# Minibinder replacements against a universal stress protein

The target was a universal stress protein from Bacillales.

Target sequence: MRRYNKILVGVDGSNESSYTFEQACEFAVDQNATLYITTVIDTKTFATIERFDRQIVRKAEEQGHETLRRFKEQALEKGVPSVETILDFGSPKVRITRHIAPNNDIDLIFAGATGANRVERMVIGSVSEAIVRHAPCDVLIVRWDRQLPSEDSEQLEE

Starting binder sequence: EEEDDADFDLDKLVKTGGINFVLLKKAIKIALKSDLPEVEIAAPKERDDDDDDKNSYLLVTFTIDDGEITSVDVTEYDADDD

Folding the sequences together gives this model.
Amino acid sequence: MRRYNKILVGVDGSNESSYTFEQACEFAVDQNATLYITTVIDTKTFATIERFDRQIVRKAEEQGHETLRRFKEQALEKGVPSVETILDFGSPKVRITRHIAPNNDIDLIFAGATGANRVERMVIGSVSEAIVRHAPCDVLIVRWDRQLPSEDSEQLEE
Amino acid sequence: EEEDDADFDLDKLVKTGGINFVLLKKAIKIALKSDLPEVEIAAPKERDDDDDDKNSYLLVTFTIDDGEITSVDVTEYDADDD
């Protein structure tokens, strides 16, 4: 009987991230697993200014904690039995595979990616590929087509 | 029994490929219930010497069209050939 006990999902506020998060929650309930919700603030975005503008770094940290708090509340509402949040800084692909997953004994990573056909797979962002190559555990990847009607139709139908 | 030409047999993926059955079921459910073009599972291959650098993995890709799985691609990678 093979069960997952510790499931990691990354969130960045995109529609792809939200669907992946919902699937991770559903699976965590099914497996009676702890869900680890992480966001990794990419320090390349502001690493050169970090020493001169502490307000930007502090605001990014505050926003990251608030985002994780909201996702944690959603996961608990969906019935996930145990939820942990992790705010981290650095290269997302390195932090997830070399630090967050091993340090928390993660046995499954849910990840989302854009650009969903085989031809575009070679040009999709390197974070998902790096997670597959270097994760210490199983990975499930959900790939999205940018032209999905539900993303483009926020109307009532629904 | 089935013929020996079914390389993407789900039972073979679990028994010889090392894919967790529960994860495989979840991936198939996502593929059949969503309008997604692809769903992928990756699993580290067994380590011979417990090196923990995860130099190889199995990638299973489900391609979906019109709510049906139209192909299953199975690829082994050596992530580090240096």

Every structure and binding effect here was computed rather than measured.

## The binder's second helix and its strands

The candidate p.Asn20Tyr/p.Lys26Phe/p.Pro44Leu was predicted to come out behind the starting design, which remained the running best. Binder Lys26, on helix 2, had formed a hydrogen bond to target Gln23 and a salt bridge to Glu26. Phenylalanine lay against both, plus target Phe27 and Phe110, but made neither bond. The binder's loop residue 20 also lost its hydrogen bond to target Tyr4, and strand residue 44 left target Cys137. Added packing apparently did not repay these losses.

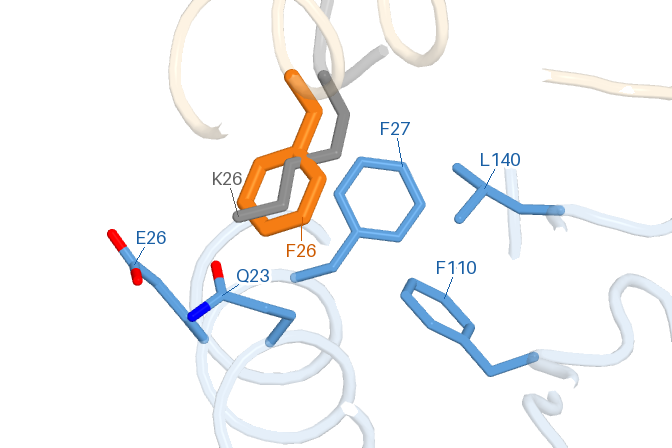
Binder p.Lys26Phe beside target Gln23, Glu26, Phe27 and Phe110, with the old side chain gray, the new one orange and target residues blue. In every panel, a dashed line is a polar contact in that particular model; the text follows the consensus of the predictions, so the two can differ.

Placed in the running best, p.Tyr57Leu seemed highly unfavorable to predicted binding. Binder Tyr57, on strand 2, had rested on target Val132 and Arg133, and the variant had no reliable bound position. Leucine may have been too small to replace the ring's broad face.

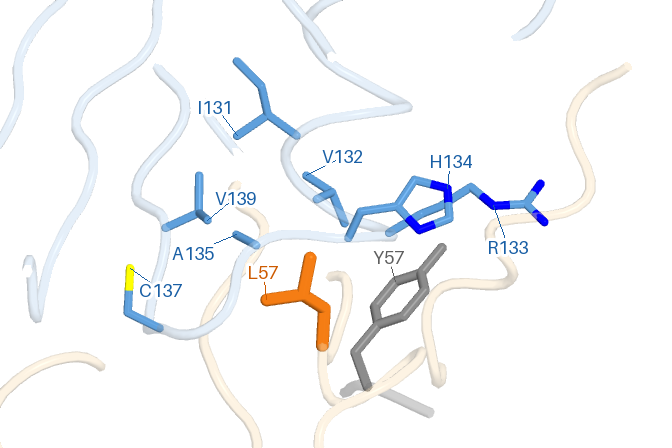
Binder p.Tyr57Leu, overlaid on the earlier pose, near target Val132, Arg133 and His134.

The combination p.Leu23Ile/p.Glu40Gln/p.Ala42Gly was a large loss for modelled binding, with no trustworthy complex. Binder Leu23, on helix 2, had nestled among target Tyr4, Leu108 and Leu140. On binder strand 1, Glu40 and Ala42 had made backbone hydrogen bonds to target Ile141 and Val139, and Glu40 a salt bridge to target Arg143. Altered branching, lost charge or glycine's flexibility could each have contributed.

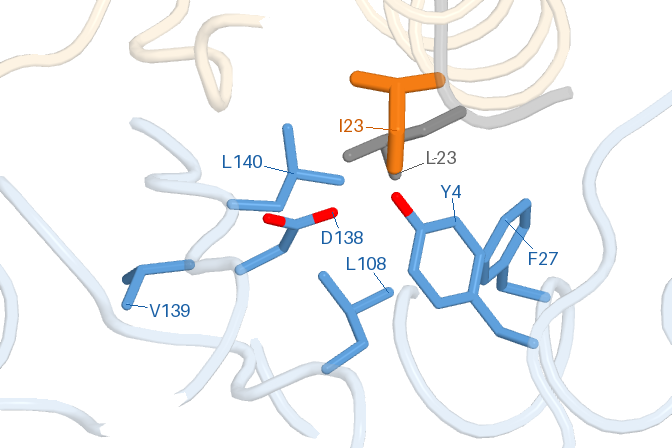
Binder p.Leu23Ile among target Tyr4, Phe27, Leu108 and Leu140.

The p.Val22Tyr variant's predicted affinity sank below the running best. On binder helix 2, valine had touched target Phe27, while tyrosine also reached Met1, Arg2, Arg3 and Gln31. However, binder Asn20 lost its hydrogen bond to target Tyr4, and binder Ile30 and Leu36 left target Leu140 and Trp144, respectively. Accommodating the ring may have shifted the binder.

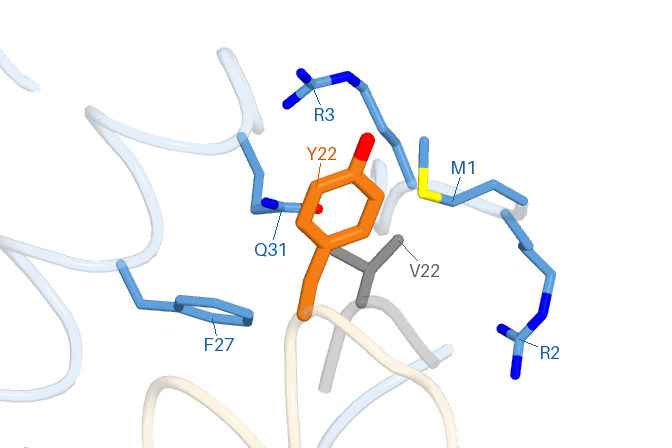
Binder p.Val22Tyr with target Met1, Arg2, Arg3, Phe27 and Gln31.

The p.Lys26Tyr/p.Ala27Arg/p.Val39Ile change badly hurt computed binding and left the binder's placement uncertain. It removed the charge that had paired with target Glu26 and enlarged two binder residues that had only grazed target Leu140. Arginine plausibly suited that hydrophobic spot poorly, though its effect was not isolated.

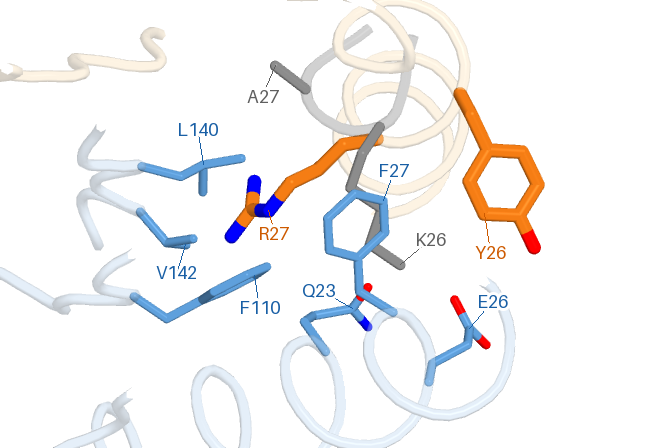
Binder p.Lys26Tyr/p.Ala27Arg, overlaid on the earlier pose, near target Gln23, Glu26, Phe27 and Leu140.

With p.Glu38Met/p.Glu40Phe/p.Thr63Gln, predicted affinity for the target worsened. Both glutamates on binder strand 1 had formed salt bridges with target Arg143. Met38 instead met target Arg121 and Met122 and lost the backbone bond to Arg143, while Phe40 lay against target Met122 and Ile141. Binder position 63 made no lasting contact either way. Losing the links to Arg143 was a likely cost.

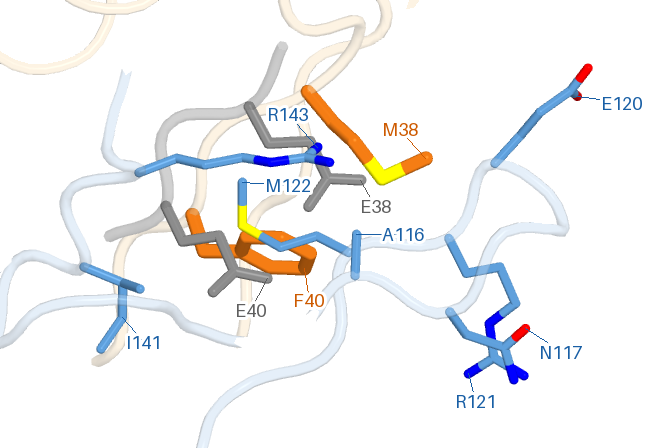
Binder p.Glu38Met/p.Glu40Phe with target Arg121, Met122, Ile141 and Arg143.

The replacement p.Leu59Val was expected to fall far behind the running best, and no dependable complex emerged. Binder Leu59, on strand 2, had only brushed target Val132, so the contacts did not explain the drop.

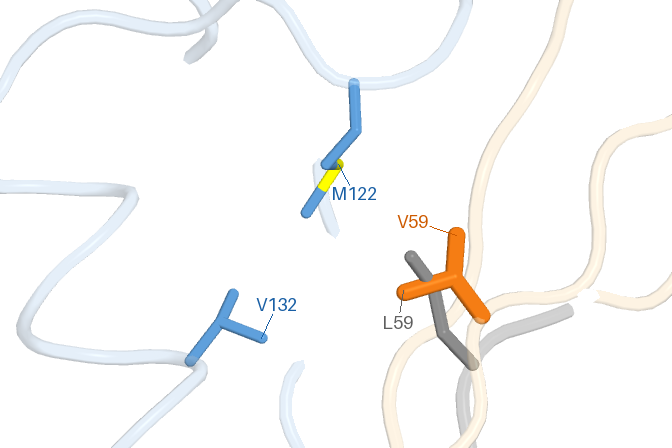
Binder p.Leu59Val near target Met122 and Val132.

In the model, p.Leu23Phe/p.Leu36Arg/p.Ala43Val appeared strongly unfavorable to binding and gave no clear docking position. Binder Leu23 had occupied the patch around target Leu108, loop residue Leu36 had leaned on target Val142 and Trp144, and Ala43 had skimmed target Asp138. Extra bulk or a charge beside hydrophobic residues could have been responsible.

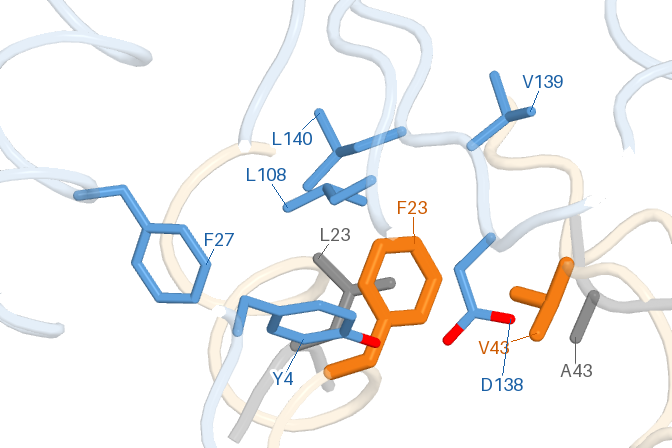
Binder p.Leu23Phe/p.Ala43Val, overlaid on the earlier pose, near target Tyr4, Leu108, Asp138 and Leu140.

On its own, p.Lys26Asn was a large predicted loss for binding, leaving the pose unresolved. Short, neutral asparagine presumably could not reproduce lysine's combination of packing along target Phe27, hydrogen bonding to Gln23 and charge pairing with Glu26.

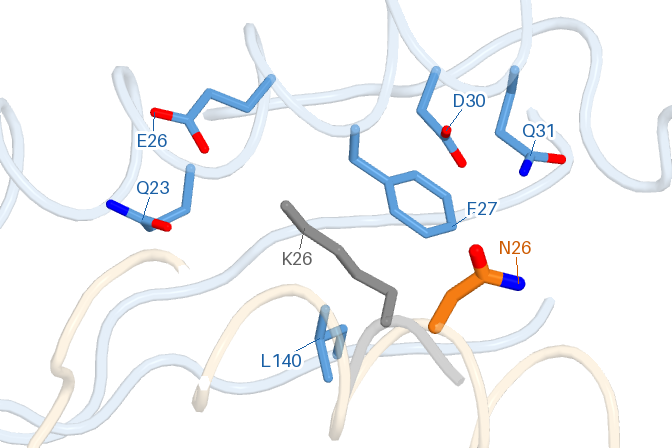
Binder p.Lys26Asn beside target Gln23, Glu26 and Phe27.

The p.Leu23Met/p.Leu36Phe/p.Thr63Asp variant's computed affinity sank far below the running best, with no convincing bound arrangement. Both binder leucines gave way to other hydrophobic residues, suggesting that shape mattered near target Leu108 or Trp144. Binder Thr63 had lacked steady contact, but aspartate might have destabilized its strand.

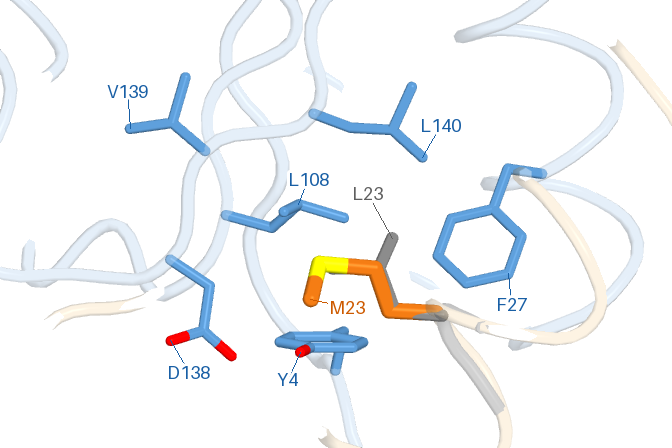
Binder p.Leu23Met among target Tyr4, Phe27, Leu108 and Leu140.

The p.Ala43Leu change sharply hurt predicted binding, and the binder could not be placed reliably. Binder Ala43 had made little contact with target Asp138, but adjoined Ala42 and its backbone bond to target Val139. A larger side chain may have crowded that strand pairing.

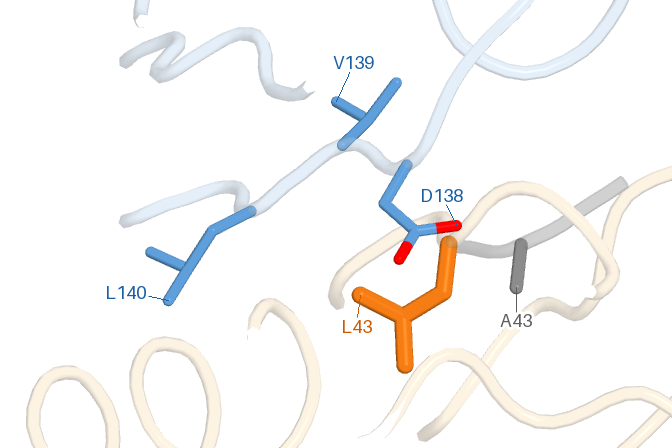
Binder p.Ala43Leu, overlaid on the earlier pose, beside target Asp138, Val139 and Leu140.

## The connecting loop and its flanking helix and strand

With p.Leu36Ala, predicted affinity for the target improved. The binder's loop kept its contact with target Trp144 but gave up Val142, while binder Asn20 gained packing against target Arg2. The smaller residue may have let the loop settle more easily, although the contacts offered no clear explanation. This candidate became the running best, carrying Ala36 forward.

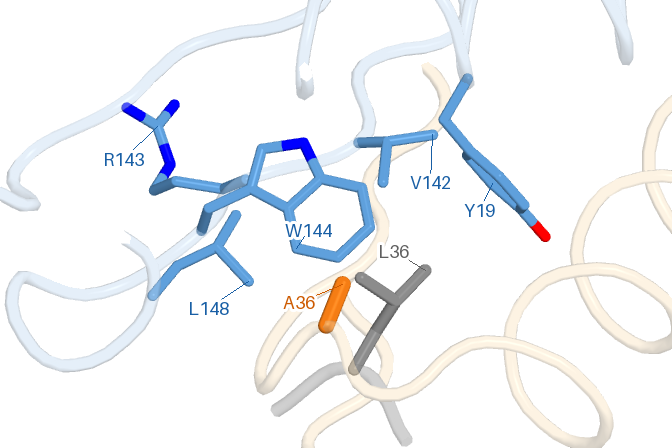
Binder p.Leu36Ala near target Val142, Arg143 and Trp144.

The candidate p.Phe21Arg/p.Glu40Phe/p.Asn55His was predicted to come out about level with the running best and was not kept. Binder Phe40 traded the salt bridge for packing against target Ile124, Ile141 and Arg143, retaining its backbone bond. Binder position 21 loosened from target Met1, loop position 55 lost its faint contacts, and Asn20 lost its hydrogen bond to target Tyr4. Gains and losses may have cancelled.

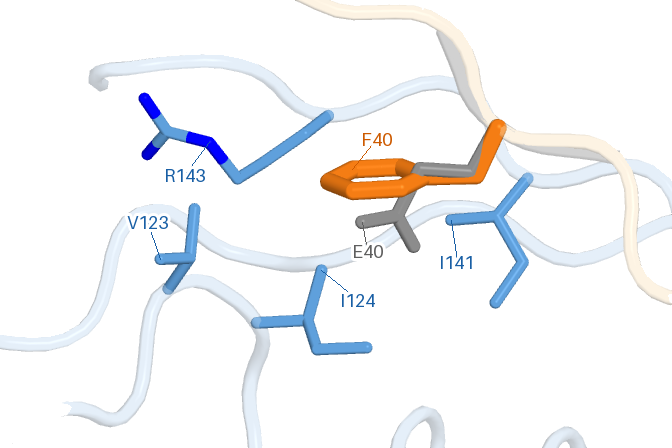
Binder p.Glu40Phe with target Val123, Ile124, Ile141 and Arg143.

Introduced into the running best, p.Ile41Thr seemed very unfavorable to modelled binding, yielding no credible pose. Binder Ile41, on strand 1, had pressed against target Leu140. Smaller, polar threonine probably covered that hydrophobic side chain poorly.

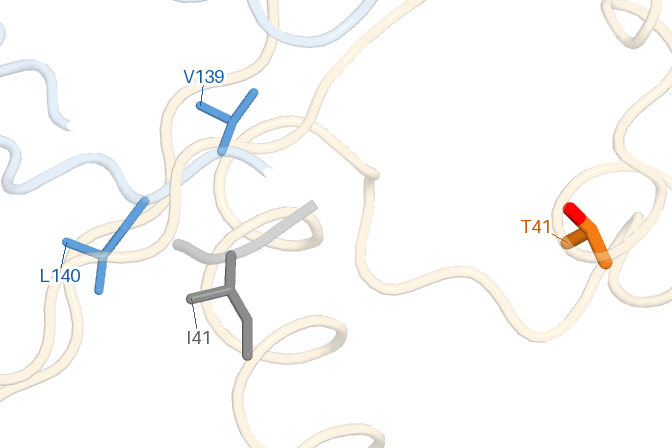
Binder p.Ile41Thr, overlaid on the earlier pose, beside target Val139 and Leu140.

The combination p.Val22Asn/p.Pro37Glu/p.Glu40Phe was a gain for predicted binding, and all three replacements joined the running best. Binder Asn22 stayed against target Phe27 and hydrogen bonded to the backbone of Arg2. Binder Glu37, which unlike proline had a backbone NH, made a backbone bond to target Arg143 despite lying near the like-charged Asp145. Binder Asp35 added another to target Asp145, and binder Phe40 covered target Ile124 and Ile141. Longer strand pairing plausibly helped offset the lost salt bridge and binder Asn20's lost bond to target Tyr4, but no single replacement could be credited.

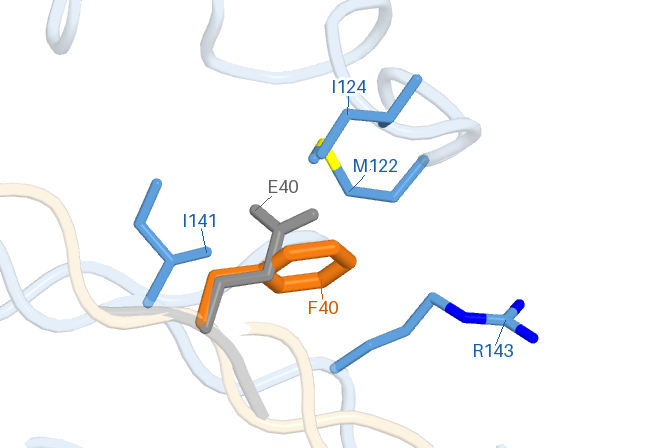
Binder p.Glu40Phe with target Met122, Ile124, Ile141 and Arg143.

The p.Ala27Pro variant's expected affinity dropped far below the running best. Binder Ala27 had lain at the edge of target Leu140, whereas proline met target Phe27. Binder Lys26 gained a salt bridge to target Asp30, while binder Asn20 and Asn22 lost contacts with target Tyr4, Arg2 and Phe27. Proline probably distorted and displaced helix 2.

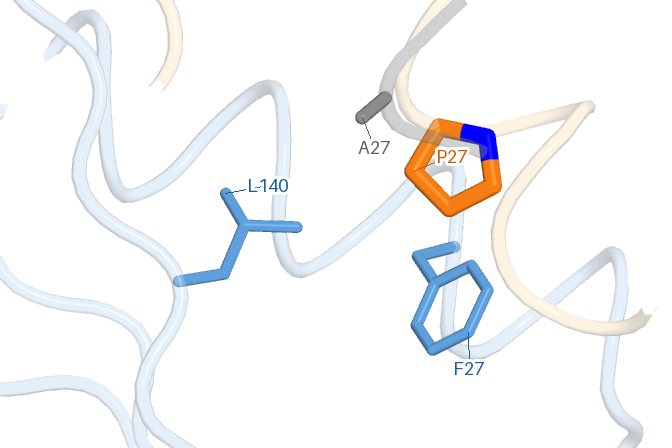
Binder p.Ala27Pro near target Phe27 and Leu140, with the old binder overlaid on the new pose.

## The whole interface

The best design carried p.Val22Asn/p.Leu36Ala/p.Pro37Glu/p.Glu40Phe and was predicted to bind far better than the start, with a confidently modelled interface.

Final binder sequence: EEEDDADFDLDKLVKTGGINFNLLKKAIKIALKSDAEEVFIAAPKERDDDDDDKNSYLLVTFTIDDGEITSVDVTEYDADDD

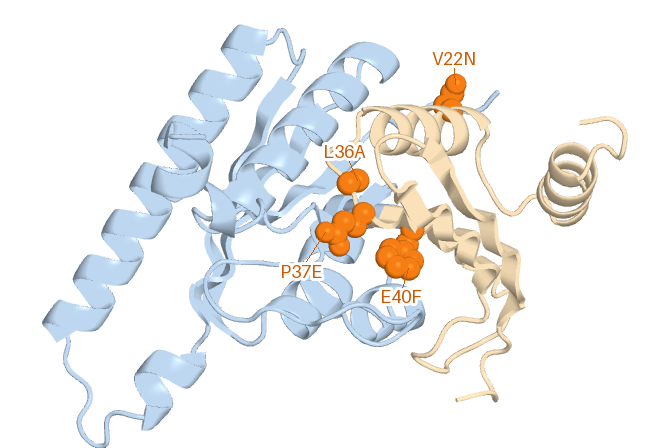
The final complex, with the target pale blue, the binder pale orange and side chains that differ from the start as orange spheres.

The predictions favored a binder strand paired with the target's backbone from Val139 to Asp145, beside a helix covering target Tyr4, Phe27 and Leu140. On the binder, they favored leucine at 23, a long positive side chain at 26, hydrophobic Ile41 and Leu59, an aromatic ring at 57, and small residues at 36 and 43. Binder Asn22, Glu37 and Phe40 were favored as a set, with Glu38 retained to pair with target Arg143. The predictions argued against proline within the helix, bulky residues at binder positions 22 and 43, shorter side chains at 26, 41, 57 and 59, and combinations that gave up both salt bridges to target Arg143.